Side-chain swaps in a minibinder against a Paenibacillus DUF1871 family protein

The target was a DUF1871 family protein from Paenibacillus: MGEHPSTSQIAILKQKYTELYPQAEALVNAWDPVGLIGGGAPPDEYDCITVQLLELLDQGKNAAEIYQFILQELYDHFGMGLNTVKEENLGPYIRKHKDFSSAIVHWYEELNLTVDLD

The starting design was a 64-residue minibinder: HSRAEMKKIYIAALKRLRKYYQSRLEYIREERGEKAAEEYEKFFKRFKKDFAKQYGLTEAELDQ

The site combined helices and loops of the target, including the acidic pair Asp44 and Glu45, a glycine-rich stretch from Leu36 to Pro42, and a segment from Tyr75 to Thr84. The binder met it with two helices. All structures and binding effects here were estimated by computation, and only experiments could confirm them. Each step altered the best design so far, the template.

1. R24N with F43V came out far behind in the prediction. The binder's Arg24, on helix 1, had formed salt bridges with the target's Asp44 and Glu45, while Phe43, on helix 2, had covered the glycine-rich stretch. No reliable pose emerged, and neither swap could be singled out.

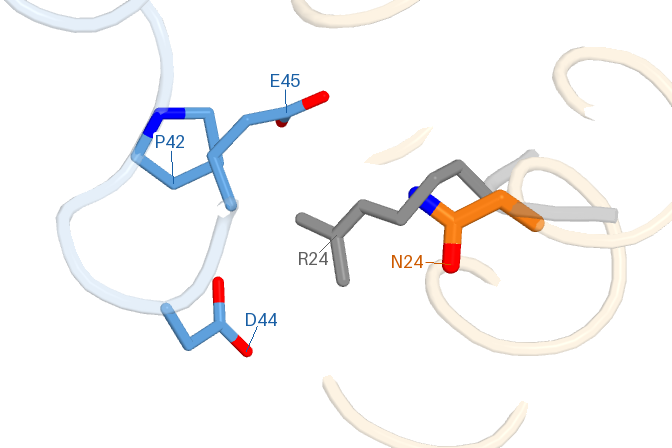
R24N is overlaid on the template's pose, with the old side chain gray, the new one orange, and target residues Pro42, Asp44 and Glu45 blue. In every panel, a dashed line is a polar contact in that particular model; the text counts only contacts that most of the models share.

2. R16Y was predicted to weaken binding. From helix 1, Arg16 had rested against the target's Tyr75 and Gly79 and hydrogen-bonded to its Asp76 backbone. A bulky, rigid ring may have fitted poorly there, although the variant's placement was uncertain.

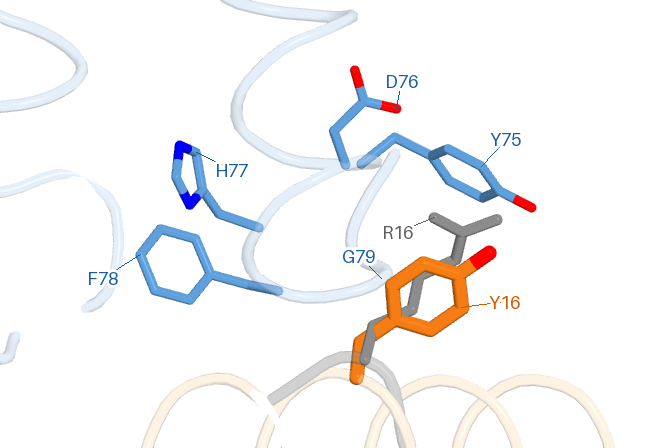
R16Y is shown beside target residues Tyr75 through Gly79.

3. Together, Y20V and R24Y underperformed badly in silico. Tyr20, on helix 1, had hydrogen-bonded to the target's Glu45 and lain against its His77 and Phe78. Valine lacked that reach, and tyrosine lacked Arg24's charge. Either loss could have mattered, and no dependable complex was modelled.

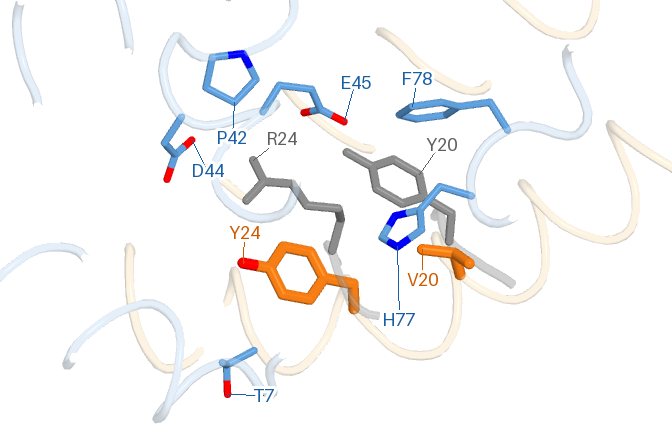
Y20V and R24Y are overlaid on the template's pose near target residues Asp44, Glu45, His77 and Phe78.

4. The variant carrying R16E and R24L was predicted to bind worse. It gave up positive charges facing an acidic surface and had no convincing pose. The contacts did not explain why this setback was milder than the earlier ones involving Arg24.

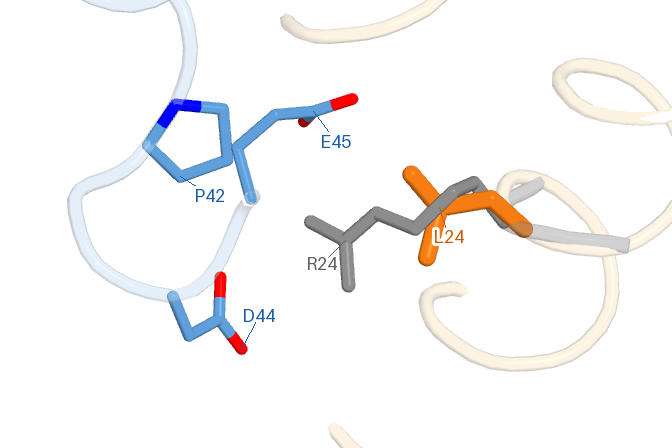
R24L is laid onto the template's pose beside target residues Pro42, Asp44 and Glu45.

5. Y40F was predicted to weaken binding greatly. Tyr40, on helix 2, had leaned on the target's Pro42 and Glu45 and hydrogen-bonded to the latter. Phenylalanine lacked only the hydroxyl, yet the binder could no longer be placed reliably, suggesting that this bond was an anchor.

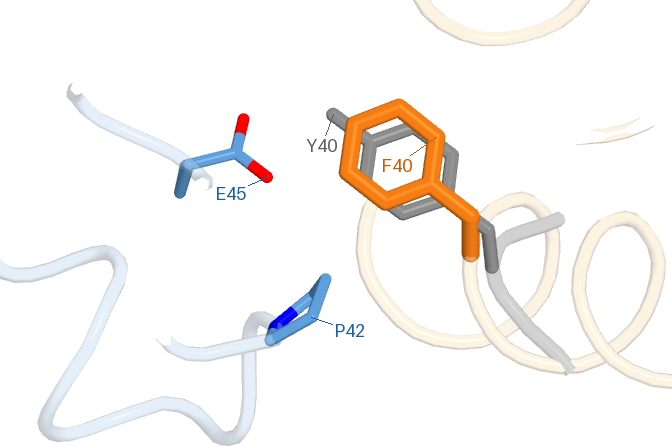
Y40F is overlaid on the template's pose with target residues Pro42 and Glu45.

6. R24N alone came out far behind in the prediction. Short, neutral asparagine could not replace the salt bridges to the target's acidic pair, and the pose was again uncertain. This swap thus sufficed for a large loss, leaving the effect of F43V in step 1 unknown.

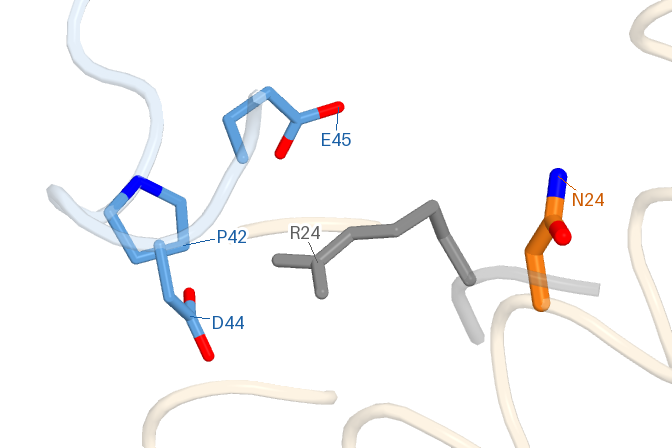
R24N is superimposed on the template's pose near target residues Pro42, Asp44 and Glu45.

7. R16H came out about level in the prediction. Histidine kept the hydrogen bond to the target's Asp76 backbone and the contact with Gly79, while trading Tyr75 for Phe78. Arginine itself appeared dispensable here, but the template stayed unchanged.

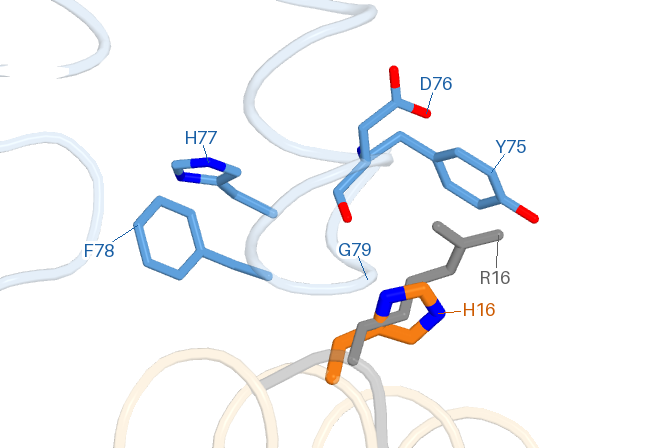
R16H appears with target residues Tyr75 through Gly79.

8. A13L underperformed in silico. Ala13, on helix 1, had sat against the target's Gly79, where the absence of a side chain allowed a close approach. Leucine probably crowded that spot, though there was no trustworthy pose to confirm it.

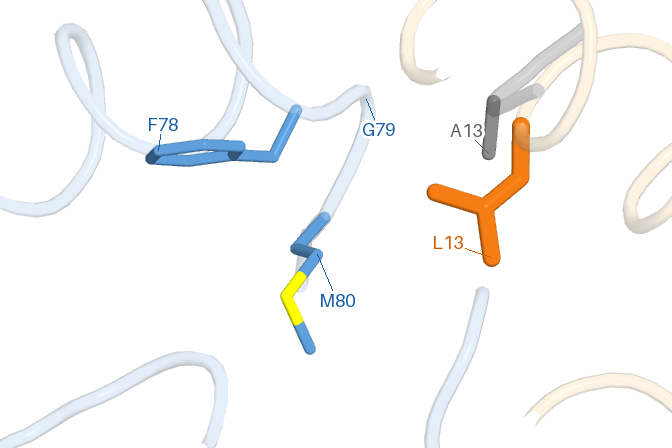
A13L is shown near target residues Phe78, Gly79 and Met80.

9. R16K was predicted to strengthen binding. Lysine hydrogen-bonded to the target's backbone at Tyr75 instead of Asp76, and lay against Phe78 and Gly79. Its slender, flexible chain may have brought a donor to the backbone more comfortably than arginine had. This variant became the template.

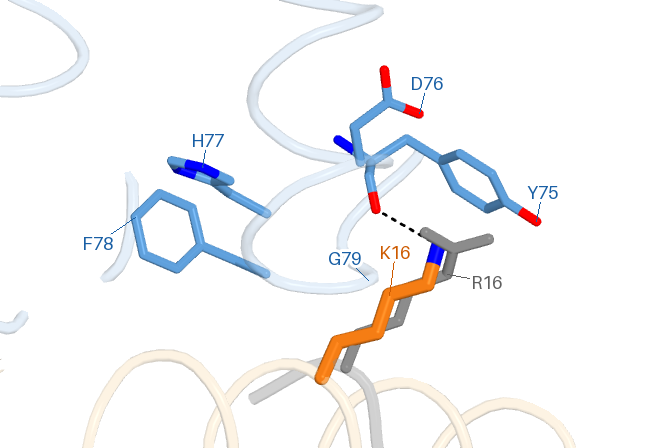
R16K is drawn alongside target residues Tyr75 through Gly79.

10. Y20H came out far ahead in the prediction. Tyr20 had hydrogen-bonded to the target's Glu45 backbone and touched Glu45, Cys48, His77 and Phe78. Histidine stayed against the target's rings while hydrogen-bonding to the Glu45 and His77 side chains. Its compact ring, able to donate and accept, plausibly matched those partners better. The binder's Lys16 also moved its bond to the target's Asp76 backbone and gained contact with His77. The swap was kept.

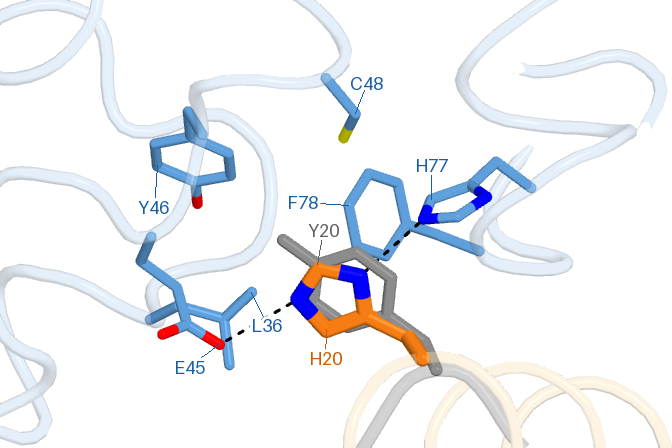
Y20H is shown among target residues including Glu45, Cys48, His77 and Phe78.

11. With I28A, the design was predicted to bind worse. Ile28, on helix 1, had only grazed the target's Pro42, and alanine made no lasting contact. The binder's Arg24 lost its packing against the target's Asp44, although it gained a bond to that residue's backbone and a salt bridge to Asp47. Isoleucine may have helped support the neighbouring interface.

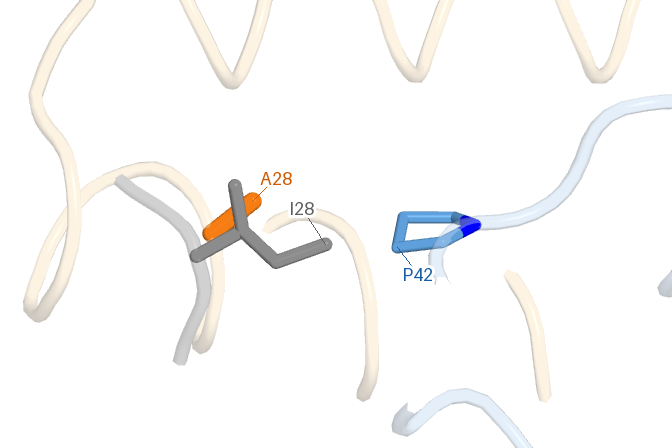
I28A appears beside the target's Pro42.

12. K16F was predicted to weaken binding. Phenylalanine lay along the target from Asp76 to Gly79 but could not supply lysine's hydrogen bond. The binder's Ile9, Ala13 and Phe51 also lost touch with the target's Asn83, Gly79 and Met80, respectively. As with tyrosine, a large ring seemed awkward here.

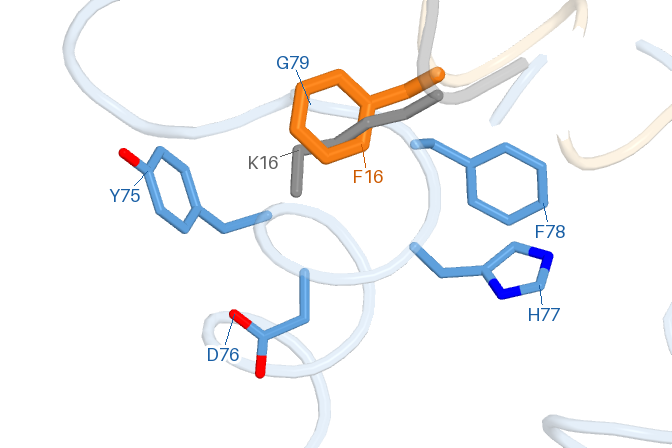
K16F is shown with target residues Tyr75 through Gly79.

13. E41K left predicted binding about the same. Neither residue at this helix 2 position engaged the target steadily, which probably explained why reversing the charge mattered so little. The template kept Glu41.

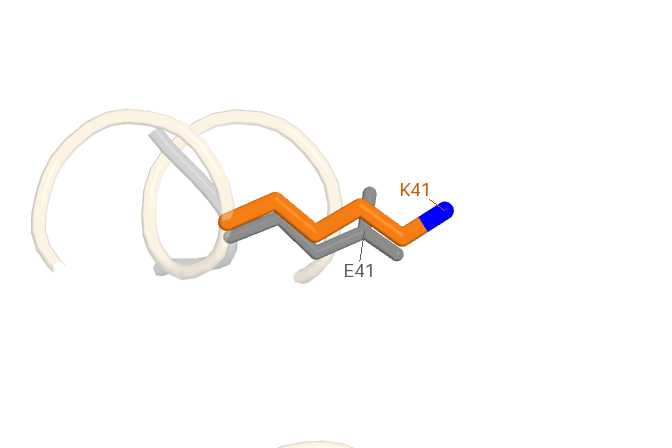
E41K is shown with no target residue close enough to draw.

14. The pair L14F and F44W outperformed the template in silico. Neither position, on helices 1 and 2 respectively, held steady contact with the target before or after. Elsewhere, the binder's Leu17 gained the target's Met80, while Lys16 lost its packing against the target's His77 and Phe78. The larger side chains may have adjusted how the helices fitted together, but their contributions could not be separated. Both were carried forward.

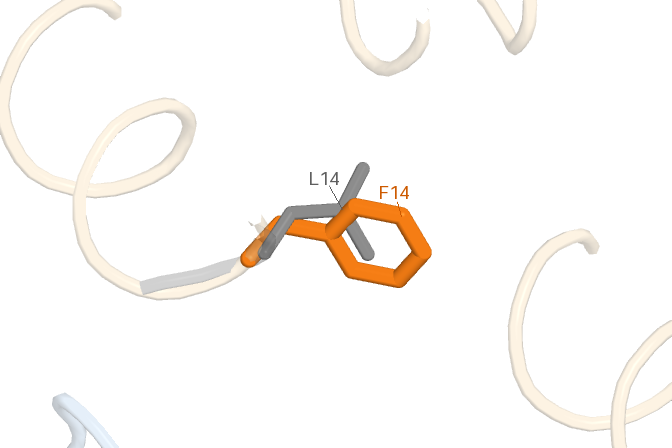
L14F appears with no target residue within drawing range.

15. Q54E performed much like the template in silico. Gln54, on helix 2, had no regular partner on the target, and glutamate merely brushed the target's Lys86. Any attraction was apparently too marginal to count, and the swap was not kept.

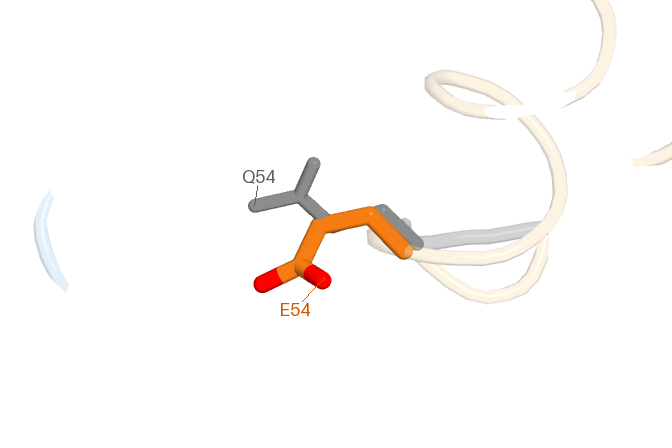
Q54E is pictured without target residues, none being close enough.

16. Y10D came out behind in the prediction. Tyr10, on helix 1, had rested on the target's Thr84 and hydrogen-bonded to its backbone, whereas aspartate, probably too short, made no persistent contact. The binder's Lys16 regained the target's Phe78, but binder residues Leu17, Phe51 and Tyr55 all lost the target's Met80.

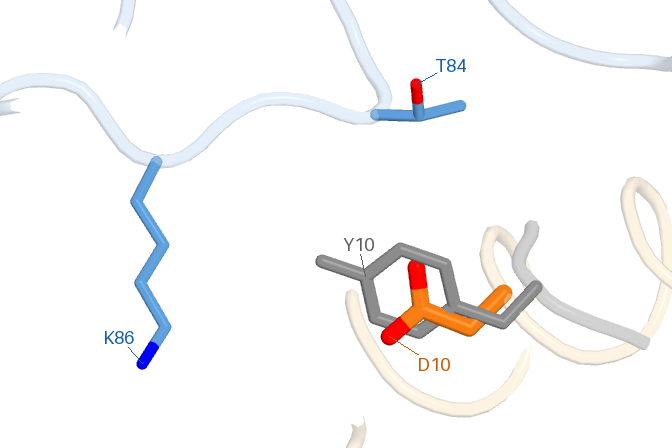
Y10D is drawn near target residues Thr84 and Lys86.

17. Y55H was predicted to bind about equally well. Tyr55, on helix 2, had touched the target's Met80, and histidine let that contact go, suggesting that it contributed little by itself. The template retained tyrosine.

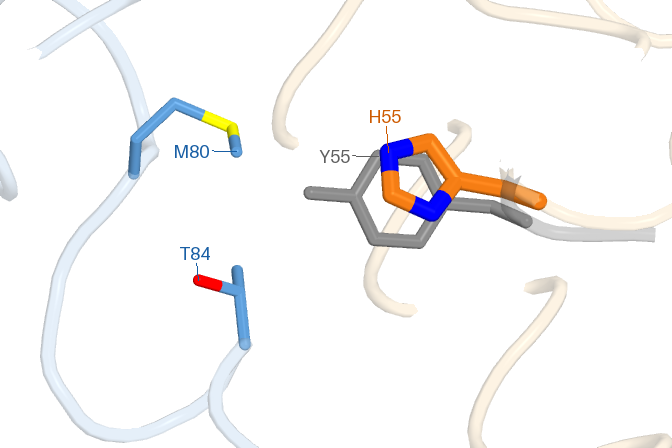
Y55H is shown beside target residues Met80 and Thr84.

18. R24I underperformed severely in silico. A branched hydrocarbon could not pair with the target's Asp44 and Glu45, and no reliable pose was found. Together with R24N, this pointed to a need for arginine's charge and reach.

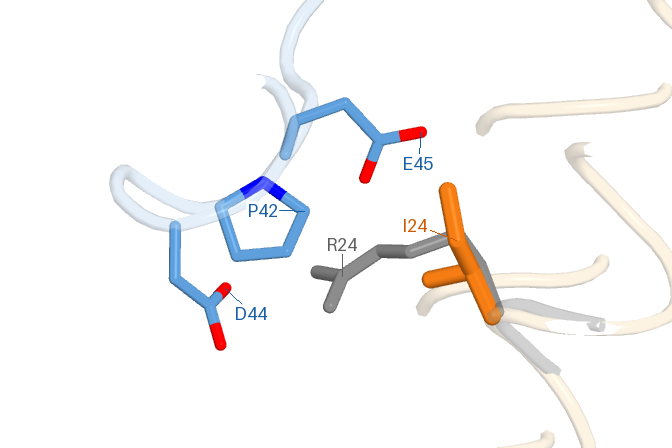
R24I is overlaid on the template's pose near target residues Pro42, Asp44 and Glu45.

19. H20K with F43Y was predicted to bind far worse. The binder's His20 had linked the target's Glu45 and His77, while its Phe43 had covered the target's Gly39 to Ala41. Lysine may have broken the hydrogen-bond arrangement, or the added hydroxyl may have suited the loop poorly. With paired swaps and an uncertain pose, the cause remained open.

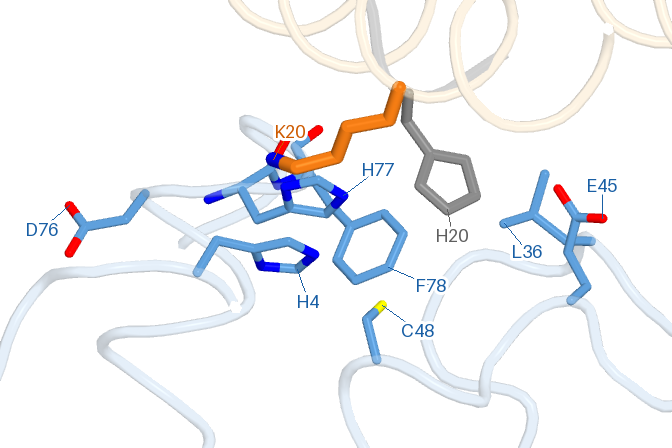
H20K is laid onto the template's pose among target residues including Glu45, His77 and Phe78.

The best design overall carried L14F, R16K, Y20H and F44W, and came out far ahead of the start in the prediction, with a confidently modelled interface: HSRAEMKKIYIAAFKKLRKHYQSRLEYIREERGEKAAEEYEKFWKRFKKDFAKQYGLTEAELDQ

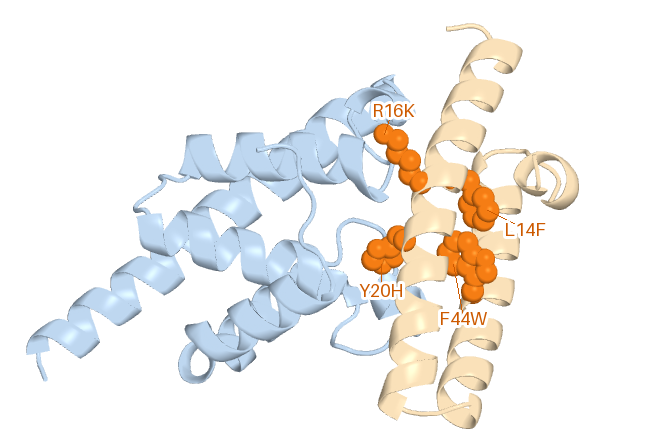
The final complex is shown with the target pale blue, the binder pale orange, and side chains that differ from the start as orange spheres.

What did this target want from a binder? The predictions favored a polar core around its Asp44, Glu45 and His77, supplied by a long, positive arginine at binder position 24, a hydrogen-bonding histidine at 20 and a tyrosine with its hydroxyl at 40. Along the target's Asp76 to Thr84, they favored a flexible lysine at binder position 16, a small alanine at 13 and a tyrosine reaching the backbone from 10. The binder's Leu17, Phe43, Phe47 and Phe51 provided nonpolar contact, though none was tested alone, and Phe14 with Trp44 was favored as a pair away from the interface.

Binder positions 41, 54 and 55 tolerated the swaps tried. By the model, the changes to avoid were neutralizing Arg24, removing the Tyr40 hydroxyl, enlarging Ala13, placing a large ring at 16, and shortening Tyr10 or Ile28.